# Tuning a minibinder against cytochrome c6

The target was cytochrome c6 from Methylococcales.

Target sequence: MKKIISVVSLTLIGFTSYSMAADADKGEKIFTANCTGCHAKGMNHIAEGKSLSQEDLKINNRHSSAAIVDLITNGKSPMPAFGKSGAISTSDIENVAAYVLKKADAGW

Starting binder sequence: SRRDRRERKELLMQIHYYRALVANGKATRRDIRELKRLLRQLRRVVRRMRRKSRSRRKKAALQDVIEWTNRVLGQL

The predicted pose of the binder on its target:
Amino acid sequence: MKKIISVVSLTLIGFTSYSMAADADKGEKIFTANCTGCHAKGMNHIAEGKSLSQEDLKINNRHSSAAIVDLITNGKSPMPAFGKSGAISTSDIENVAAYVLKKADAGW
Amino acid sequence: SRRDRRERKELLMQIHYYRALVANGKATRRDIRELKRLLRQLRRVVRRMRRKSRSRRKKAALQDVIEWTNRVLGQL
Repeated sequence: MKKIISVVSLTLIGFTSYSMAADADKGEKIFTANCTGCHAKGMNHIAEGKSLSQEDLKINNRHSSAAIVDLITNGKSPMPAFGKSGAISTSDIENVAAYVLKKADAGW
Repeated sequence: SRRDRRERKELLMQIHYYRALVANGKATRRDIRELKRLLRQLRRVVRRMRRKSRSRRKKAALQDVIEWTNRVLGQL
């Protein structure tokens, strides 16, 4: 009788295929499709003083990936809750946040 | 103008409501017709605002919104 050697590779090396580095190029596509109506060129067509400029992000305590992800996820009227509603996936929200920060730091 | 900015704001809020219905697969044919109407109305308002603006940066942003409305309309 042939013994089948089942090598159960307990490689706990972390099959965590997670995106530690968000992808701003993917974020641009998602931003263009979902955000441009209100945020073209980093402006805010709804609320003055709450643009996506580096200055306004800093003034409003949103100059971080975590803060922008939170805002896109939960929304703040009249901005929809894109994450809670399921309109944009969690990974794509992270990608948009990376794009917004990149553009804000570059001056749109 | 302030009236144009208010009208744009109201249209954008309604457009986002209907776009969420489309994204979640809950939009009826009537909802899609209403979304198209709102997008065409937004395009008219934004085109008017673009004609009135003297700012090159604002004109460019308004042009981006016009192109966005055209893309969304083409997908419906």

Every structure and every effect on binding described here was computed, not measured.

## 1. Asn70→Asp

The first mutant carried Asn70→Asp, at a position in the binder's third helix that had no lasting contact with the target. The predicted result for binding was no net effect.

Aspartate made no steady contact either, so the added charge probably lay too far from the target to matter. The starting design remained the running best.

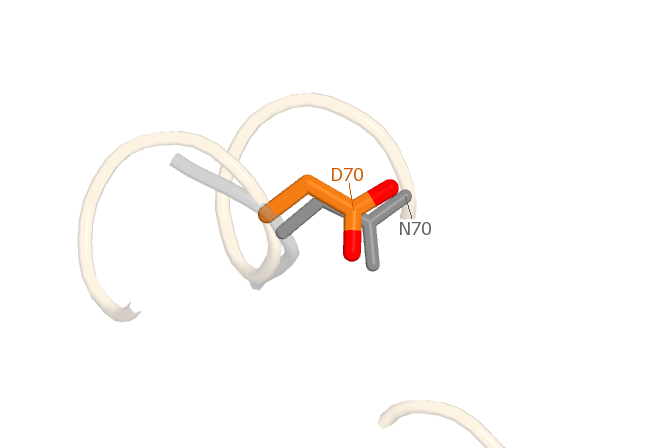
Close-up of Asn70→Asp, with the old side chain gray and the new one orange; target residues, blue in close-ups, are too distant to appear here. These views use one predicted model apiece and draw its polar contacts as dashes; the text goes by what most predictions agree on, which may be fewer bonds.

## 2. Ala60→Val

Binder Ala60, in helix 3, only grazed target Lys41. With the running best as the baseline, Ala60→Val lowered predicted affinity for the target.

The mutant could not be placed on the target with confidence, so its contacts were unknown. Valine is bulkier than alanine and less suited to a helix, and either property may have hurt. Alanine was kept.

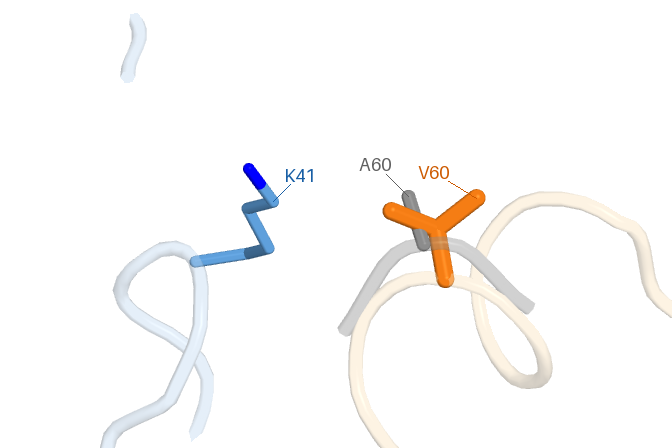
Ala60→Val beside target Lys41.

## 3. Val65→Gln and Trp68→Asp

Two replacements came together in helix 3. Binder Val65 had rested against target Gly37, while binder Trp68 had covered target Thr36 and Gly37 and hydrogen-bonded to the backbone of Ala33. Relative to the running best, the mutant was predicted to bind far worse.

No reliable arrangement of the complex emerged. Glycine leaves a flat patch that nonpolar side chains can cover, and polar replacements probably served it poorly, though their effects could not be separated. Both were dropped.

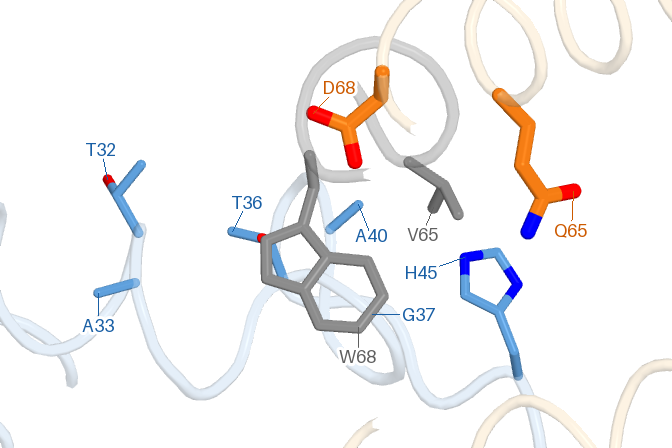
Val65→Gln and Trp68→Asp with target Thr32, Ala33, Thr36, Gly37, Ala40 and His45.

## 4. Arg19→Lys and Val65→Leu

The binder was changed by Arg19→Lys in helix 1 and Val65→Leu in helix 3. The arginine had hydrogen-bonded to the backbone of target Ala33, and the valine had touched target Gly37. What followed for predicted binding was severe impairment.

The modelled complex was too uncertain to interpret. Lysine has less reach than arginine, and leucine needs more room than valine, so either seemingly conservative change could have spoiled the fit. Neither was retained.

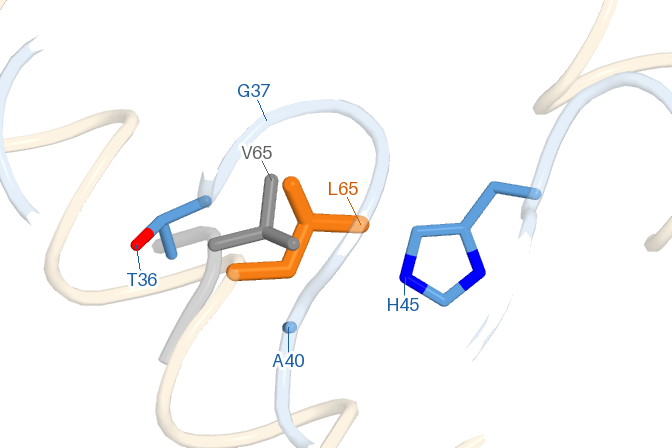
Val65→Leu with target Thr36, Gly37, Ala40 and His45.

## 5. Asp64→Asn

Binder Asp64, in helix 3, lay against target Lys41 and formed a salt bridge with it. Against the baseline of the running best, Asp64→Asn sharply lowered computed affinity.

This mutant had no trustworthy binding geometry. Asparagine is about the size of aspartate but neutral, which pointed to the lost charge pairing as the likely cause. Aspartate stayed.

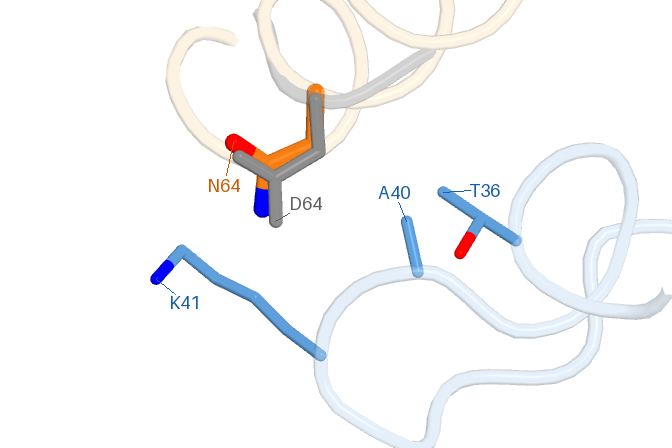
Asp64→Asn near target Thr36, Ala40 and Lys41.

## 6. Arg8→Tyr

In helix 1, binder Arg8 leaned on target His45 and hydrogen-bonded to it. Relative to the running best, the Arg8→Tyr mutant was expected to bind better.

Tyrosine lay against target His45 and Ile46 and hydrogen-bonded to the backbone of Gly37. Binder Leu62 also came into contact with target His45. A rigid ring tipped with a hydroxyl probably suited a site that offered both a packing surface and an exposed backbone. This mutant became the running best.

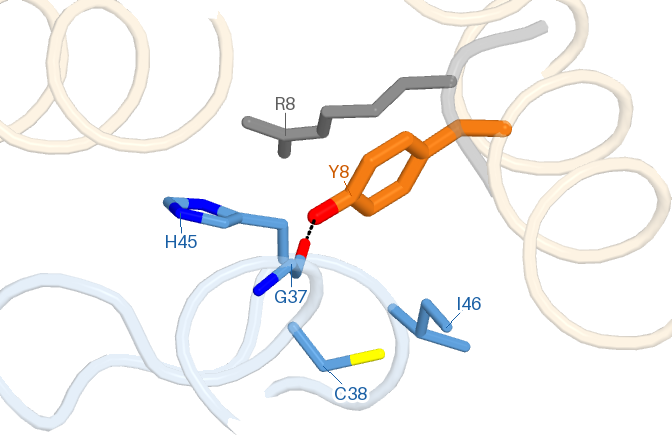
Arg8→Tyr among target Gly37, Cys38, His45 and Ile46.

## 7. Leu12→Phe and Ala61→Ser

This mutant combined Leu12→Phe in helix 1 with Ala61→Ser in helix 3. The leucine had touched target Gly37 and Cys38, and the alanine target Ala40 and Lys41. The predicted consequence was a large enhancement of binding.

Phenylalanine kept leucine's partners. Serine kept alanine's, reached target Met43, and hydrogen-bonded to target His45 and the Ala40 backbone. Elsewhere, binder His16 gained a hydrogen bond to target Ser85 and binder Ala60 settled against target Lys41, while binder Met13 drew back from target Pro78.

A small hydroxyl satisfying nearby polar groups was a plausible explanation, but neither replacement was tested alone. Both entered the running best.

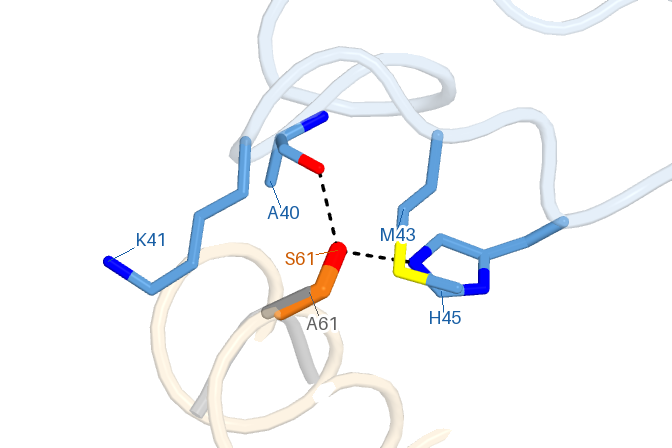
Ala61→Ser with target Ala40, Lys41, Met43 and His45.

## 8. Met13→Leu and Arg71→Lys

Binder Met13 in helix 1 only brushed target Pro78 and Pro80, and binder Arg71 in helix 3 just reached target Thr32. With the running best as the reference, Met13→Leu and Arg71→Lys kept predicted affinity near baseline.

Leucine skimmed the same prolines, and lysine had no steady partner. Both positions seemed peripheral enough to tolerate similar side chains. The running best was unchanged.

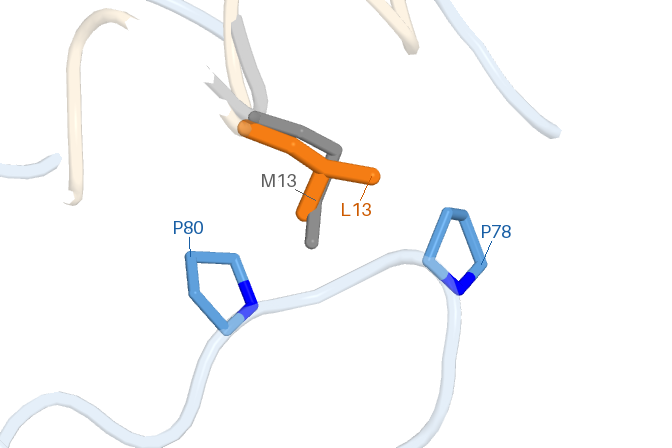
Met13→Leu beside target Pro78 and Pro80.

## 9. Tyr8→Ala

Tyr8→Ala replaced the binder side chain that lay against target His45 and Ile46 and bonded to the Gly37 backbone. Compared with the running best, the mutant was predicted to bind worse.

Alanine made only glancing contact with target Ile46, and binder His16 lost its hydrogen bond to target Ser85. Binder Phe12 and Met13 picked up target Ile46 and Pro78 respectively, apparently without making up the difference. Tyrosine had now outperformed both arginine and alanine, probably through its ring and hydroxyl, and it stayed.

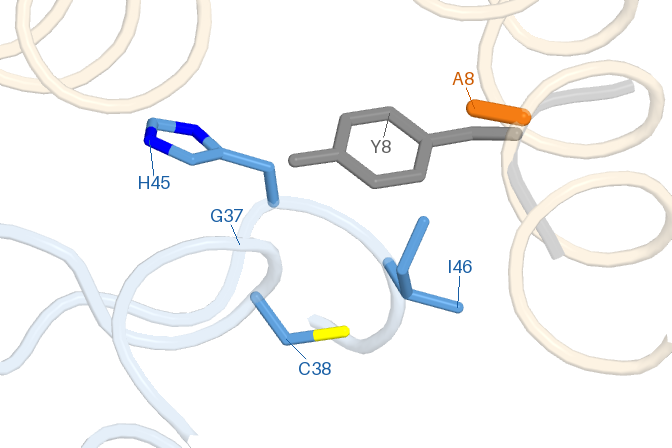
Tyr8→Ala among target Gly37, Cys38, His45 and Ile46.

## 10. Leu62→Ile

The binder was altered by Leu62→Ile in helix 3, where leucine touched target His45. What followed for modelled binding was impairment.

Isoleucine still touched that histidine, so the local contacts did not explain the result. Farther away, the hydrogen bond from binder His16 to target Ser85 disappeared, perhaps reflecting a small shift in how the binder sat. Leucine was retained.

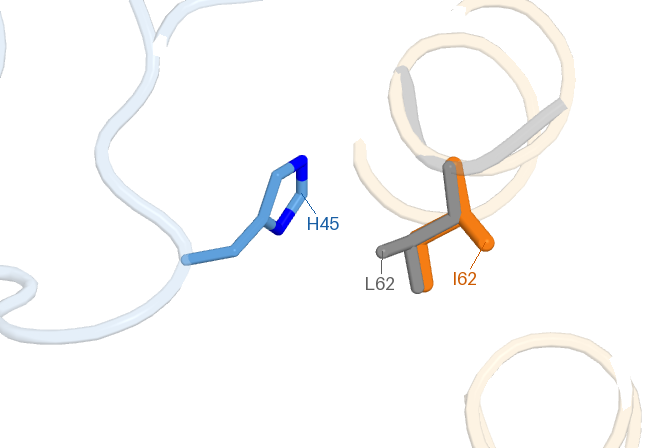
Leu62→Ile beside target His45.

## 11. Lys9→Pro and Trp68→Phe

Binder Lys9, in helix 1, contacted target Ile46 and Pro78. Binder Trp68 covered target Thr36 and Gly37 and hydrogen-bonded to the backbones of Thr32 and Ala33. With the running best as the baseline, Lys9→Pro and Trp68→Phe greatly lowered predicted affinity.

Proline kept lysine's partners, and phenylalanine lay over target Ala33, Thr36 and Gly37 without the hydrogen bonds. Binder Met13 gained contact with target Pro78 and Pro80, and binder Arg71 bonded to the backbone of target Thr32. Proline may have strained the helix, the missing indole NH may have mattered, or both. The pair was discarded.

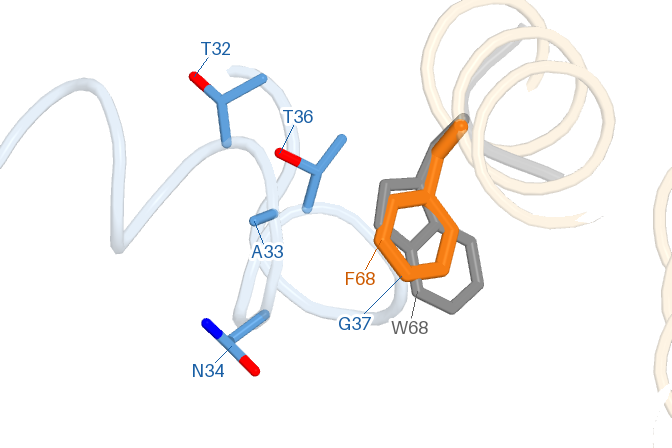
Trp68→Phe with target Thr32, Ala33, Asn34, Thr36 and Gly37.

## 12. Arg57→Gln

Binder Arg57, in helix 3, made only light contact with target Lys41 and Met43. Relative to the running best, the Arg57→Gln mutant was expected to bind about the same.

Glutamine just brushed target Met43. The positive charge apparently contributed little at this edge of the interface, and the replacement was not carried forward.

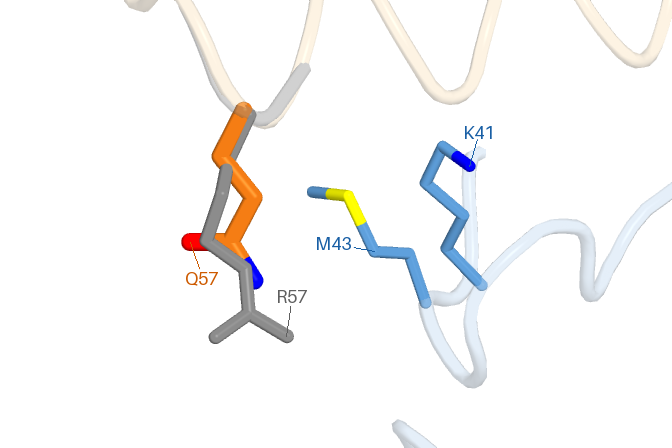
Arg57→Gln near target Lys41 and Met43.

## 13. Asp64→Glu

Asp64→Glu lengthened the binder side chain that formed a salt bridge with target Lys41. For predicted binding, there was no net effect.

Glutamate preserved the bridge and also lay against target Thr36 and Ala40. Set beside the large predicted loss with asparagine, this suggested that negative charge mattered more here than length or added contact. The running best kept aspartate.

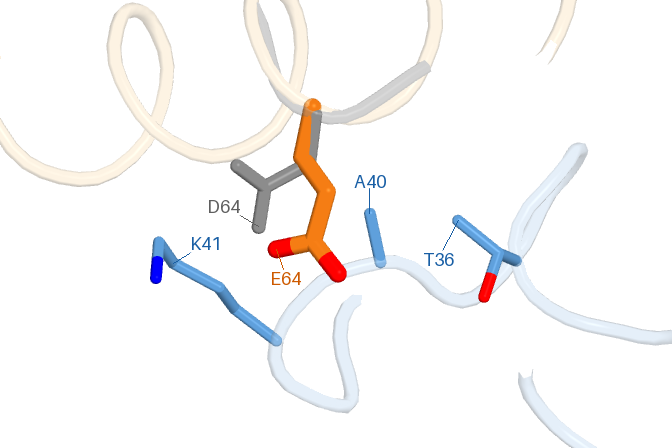
Asp64→Glu with target Thr36, Ala40 and Lys41.

## 14. Arg19→Trp

Binder Arg19 hydrogen-bonded to the backbone of target Ala33. Taking the running best as the baseline, Arg19→Trp raised computed affinity for the target.

Tryptophan bonded to target Asn34 instead. Binder Phe12 left target Gry37 and gained Phe82, while binder His16 packed more closely against target Ser85. The indole may have supplied a more rigid hydrogen-bond donor than arginine or lysine could, helping to seat helix 1. This mutant became the running best.

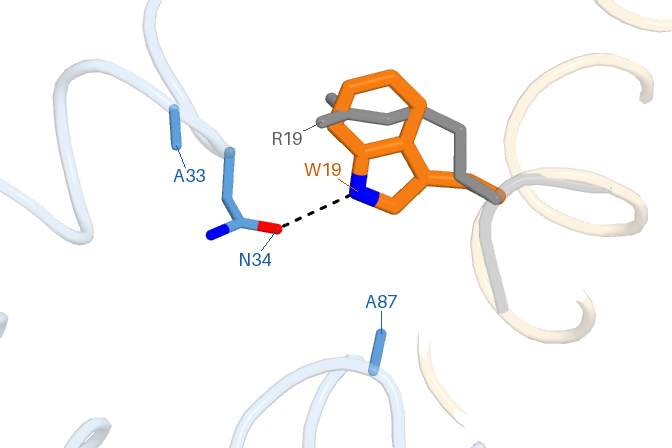
Arg19→Trp with target Ala33, Asn34 and Ala87.

## 15. His16→Ile

Binder His16, in helix 1, nestled against target Pro80, Phe82 and Ser85 and hydrogen-bonded to that serine. Relative to the running best, the His16→Ile mutant was predicted to bind far worse.

Isoleucine retained only target Pro80. Binder Phe12 slipped from target Pro80 and Phe82 back to Gry37, and binder Arg5 lost target Ile46. Histidine's flat, polar ring probably provided a fit and a bond that a branched hydrocarbon could not. Histidine stayed.

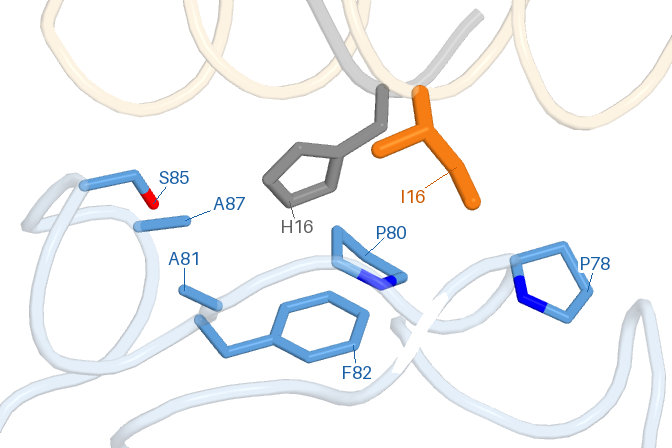
His16→Ile with target Pro78, Pro80, Ala81, Phe82, Ser85 and Ala87.

## 16. Asn24→Gln and Arg71→His

The binder was changed by Asn24→Gln in helix 1 and Arg71→His in helix 3. The asparagine had touched target Gly86 and hydrogen-bonded to the Ser85 backbone, while the arginine had grazed target Thr32. No net effect on binding was predicted.

Glutamine reproduced asparagine's contacts, histidine found no steady partner, and binder Ala20 met target Ser85. Either amide seemed able to make the backbone bond. Neither replacement was adopted.

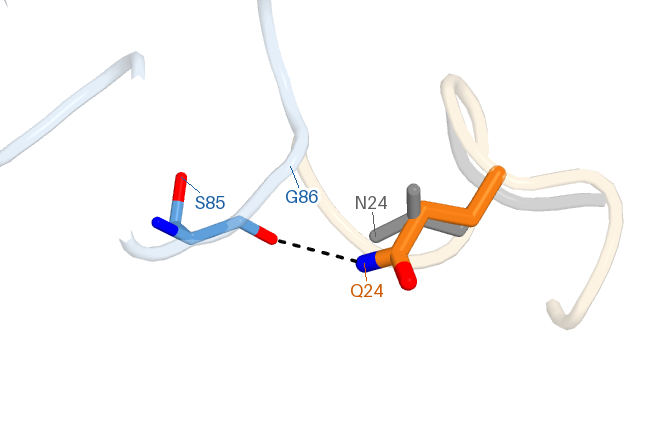
Asn24→Gln beside target Ser85 and Gly86.

## The final design and what the predictions favored

The best design overall was mutant 14, which carried Arg8→Tyr, Leu12→Phe, Arg19→Trp and Ala61→Ser. It was predicted to bind far better than the starting design, and its interface was modelled with confidence.

Final binder sequence: SRRDRREYKELFMQIHYYWALVANGKATRRDIRELKRLLRQLRRVVRRMRRKSRSRRKKASLQDVIEWTNRVLGQL

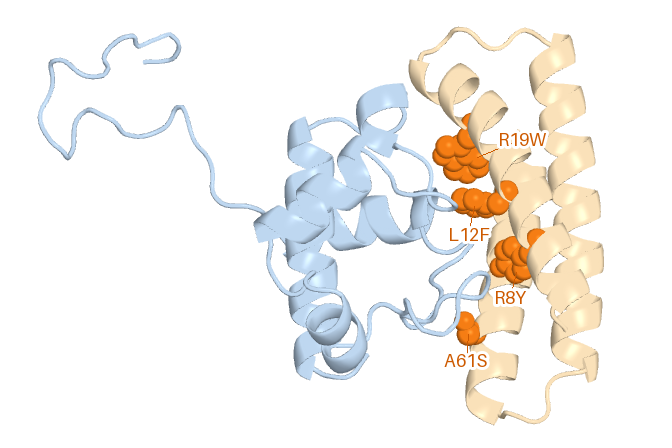
The whole final complex, with the target pale blue, the binder pale orange and the side chains that differ from the start shown as orange spheres.

Along binder helix 1, the predictions favored rings able to hydrogen-bond: tyrosine at position 8 for target Gly37, His45 and Ile46, histidine at 16 for target Pro80, Phe82 and Ser85, and tryptophan at 19 for target Asn34. Binder Phe12, against target Pro80 and Phe82, was favored jointly with the small, polar Ser61 of helix 3, which bonded to target Ala40 and His45.

Elsewhere on helix 3, they favored an acidic side chain at 64 for target Lys41, alanine over valine at 60, and leucine over isoleucine at 62. Binder Val65 and Trp68, covering target Gly37, appeared worth keeping, although they were only ever changed in double mutants. Binder positions 13, 24, 57, 70 and 71 tolerated the replacements tried, without gain.

The predictions argued against neutralizing binder position 64, removing the rings at 8 or 16, and placing side chains branched at the beta carbon at 16, 60 or 62. Less directly, they also warned against proline within helix 1.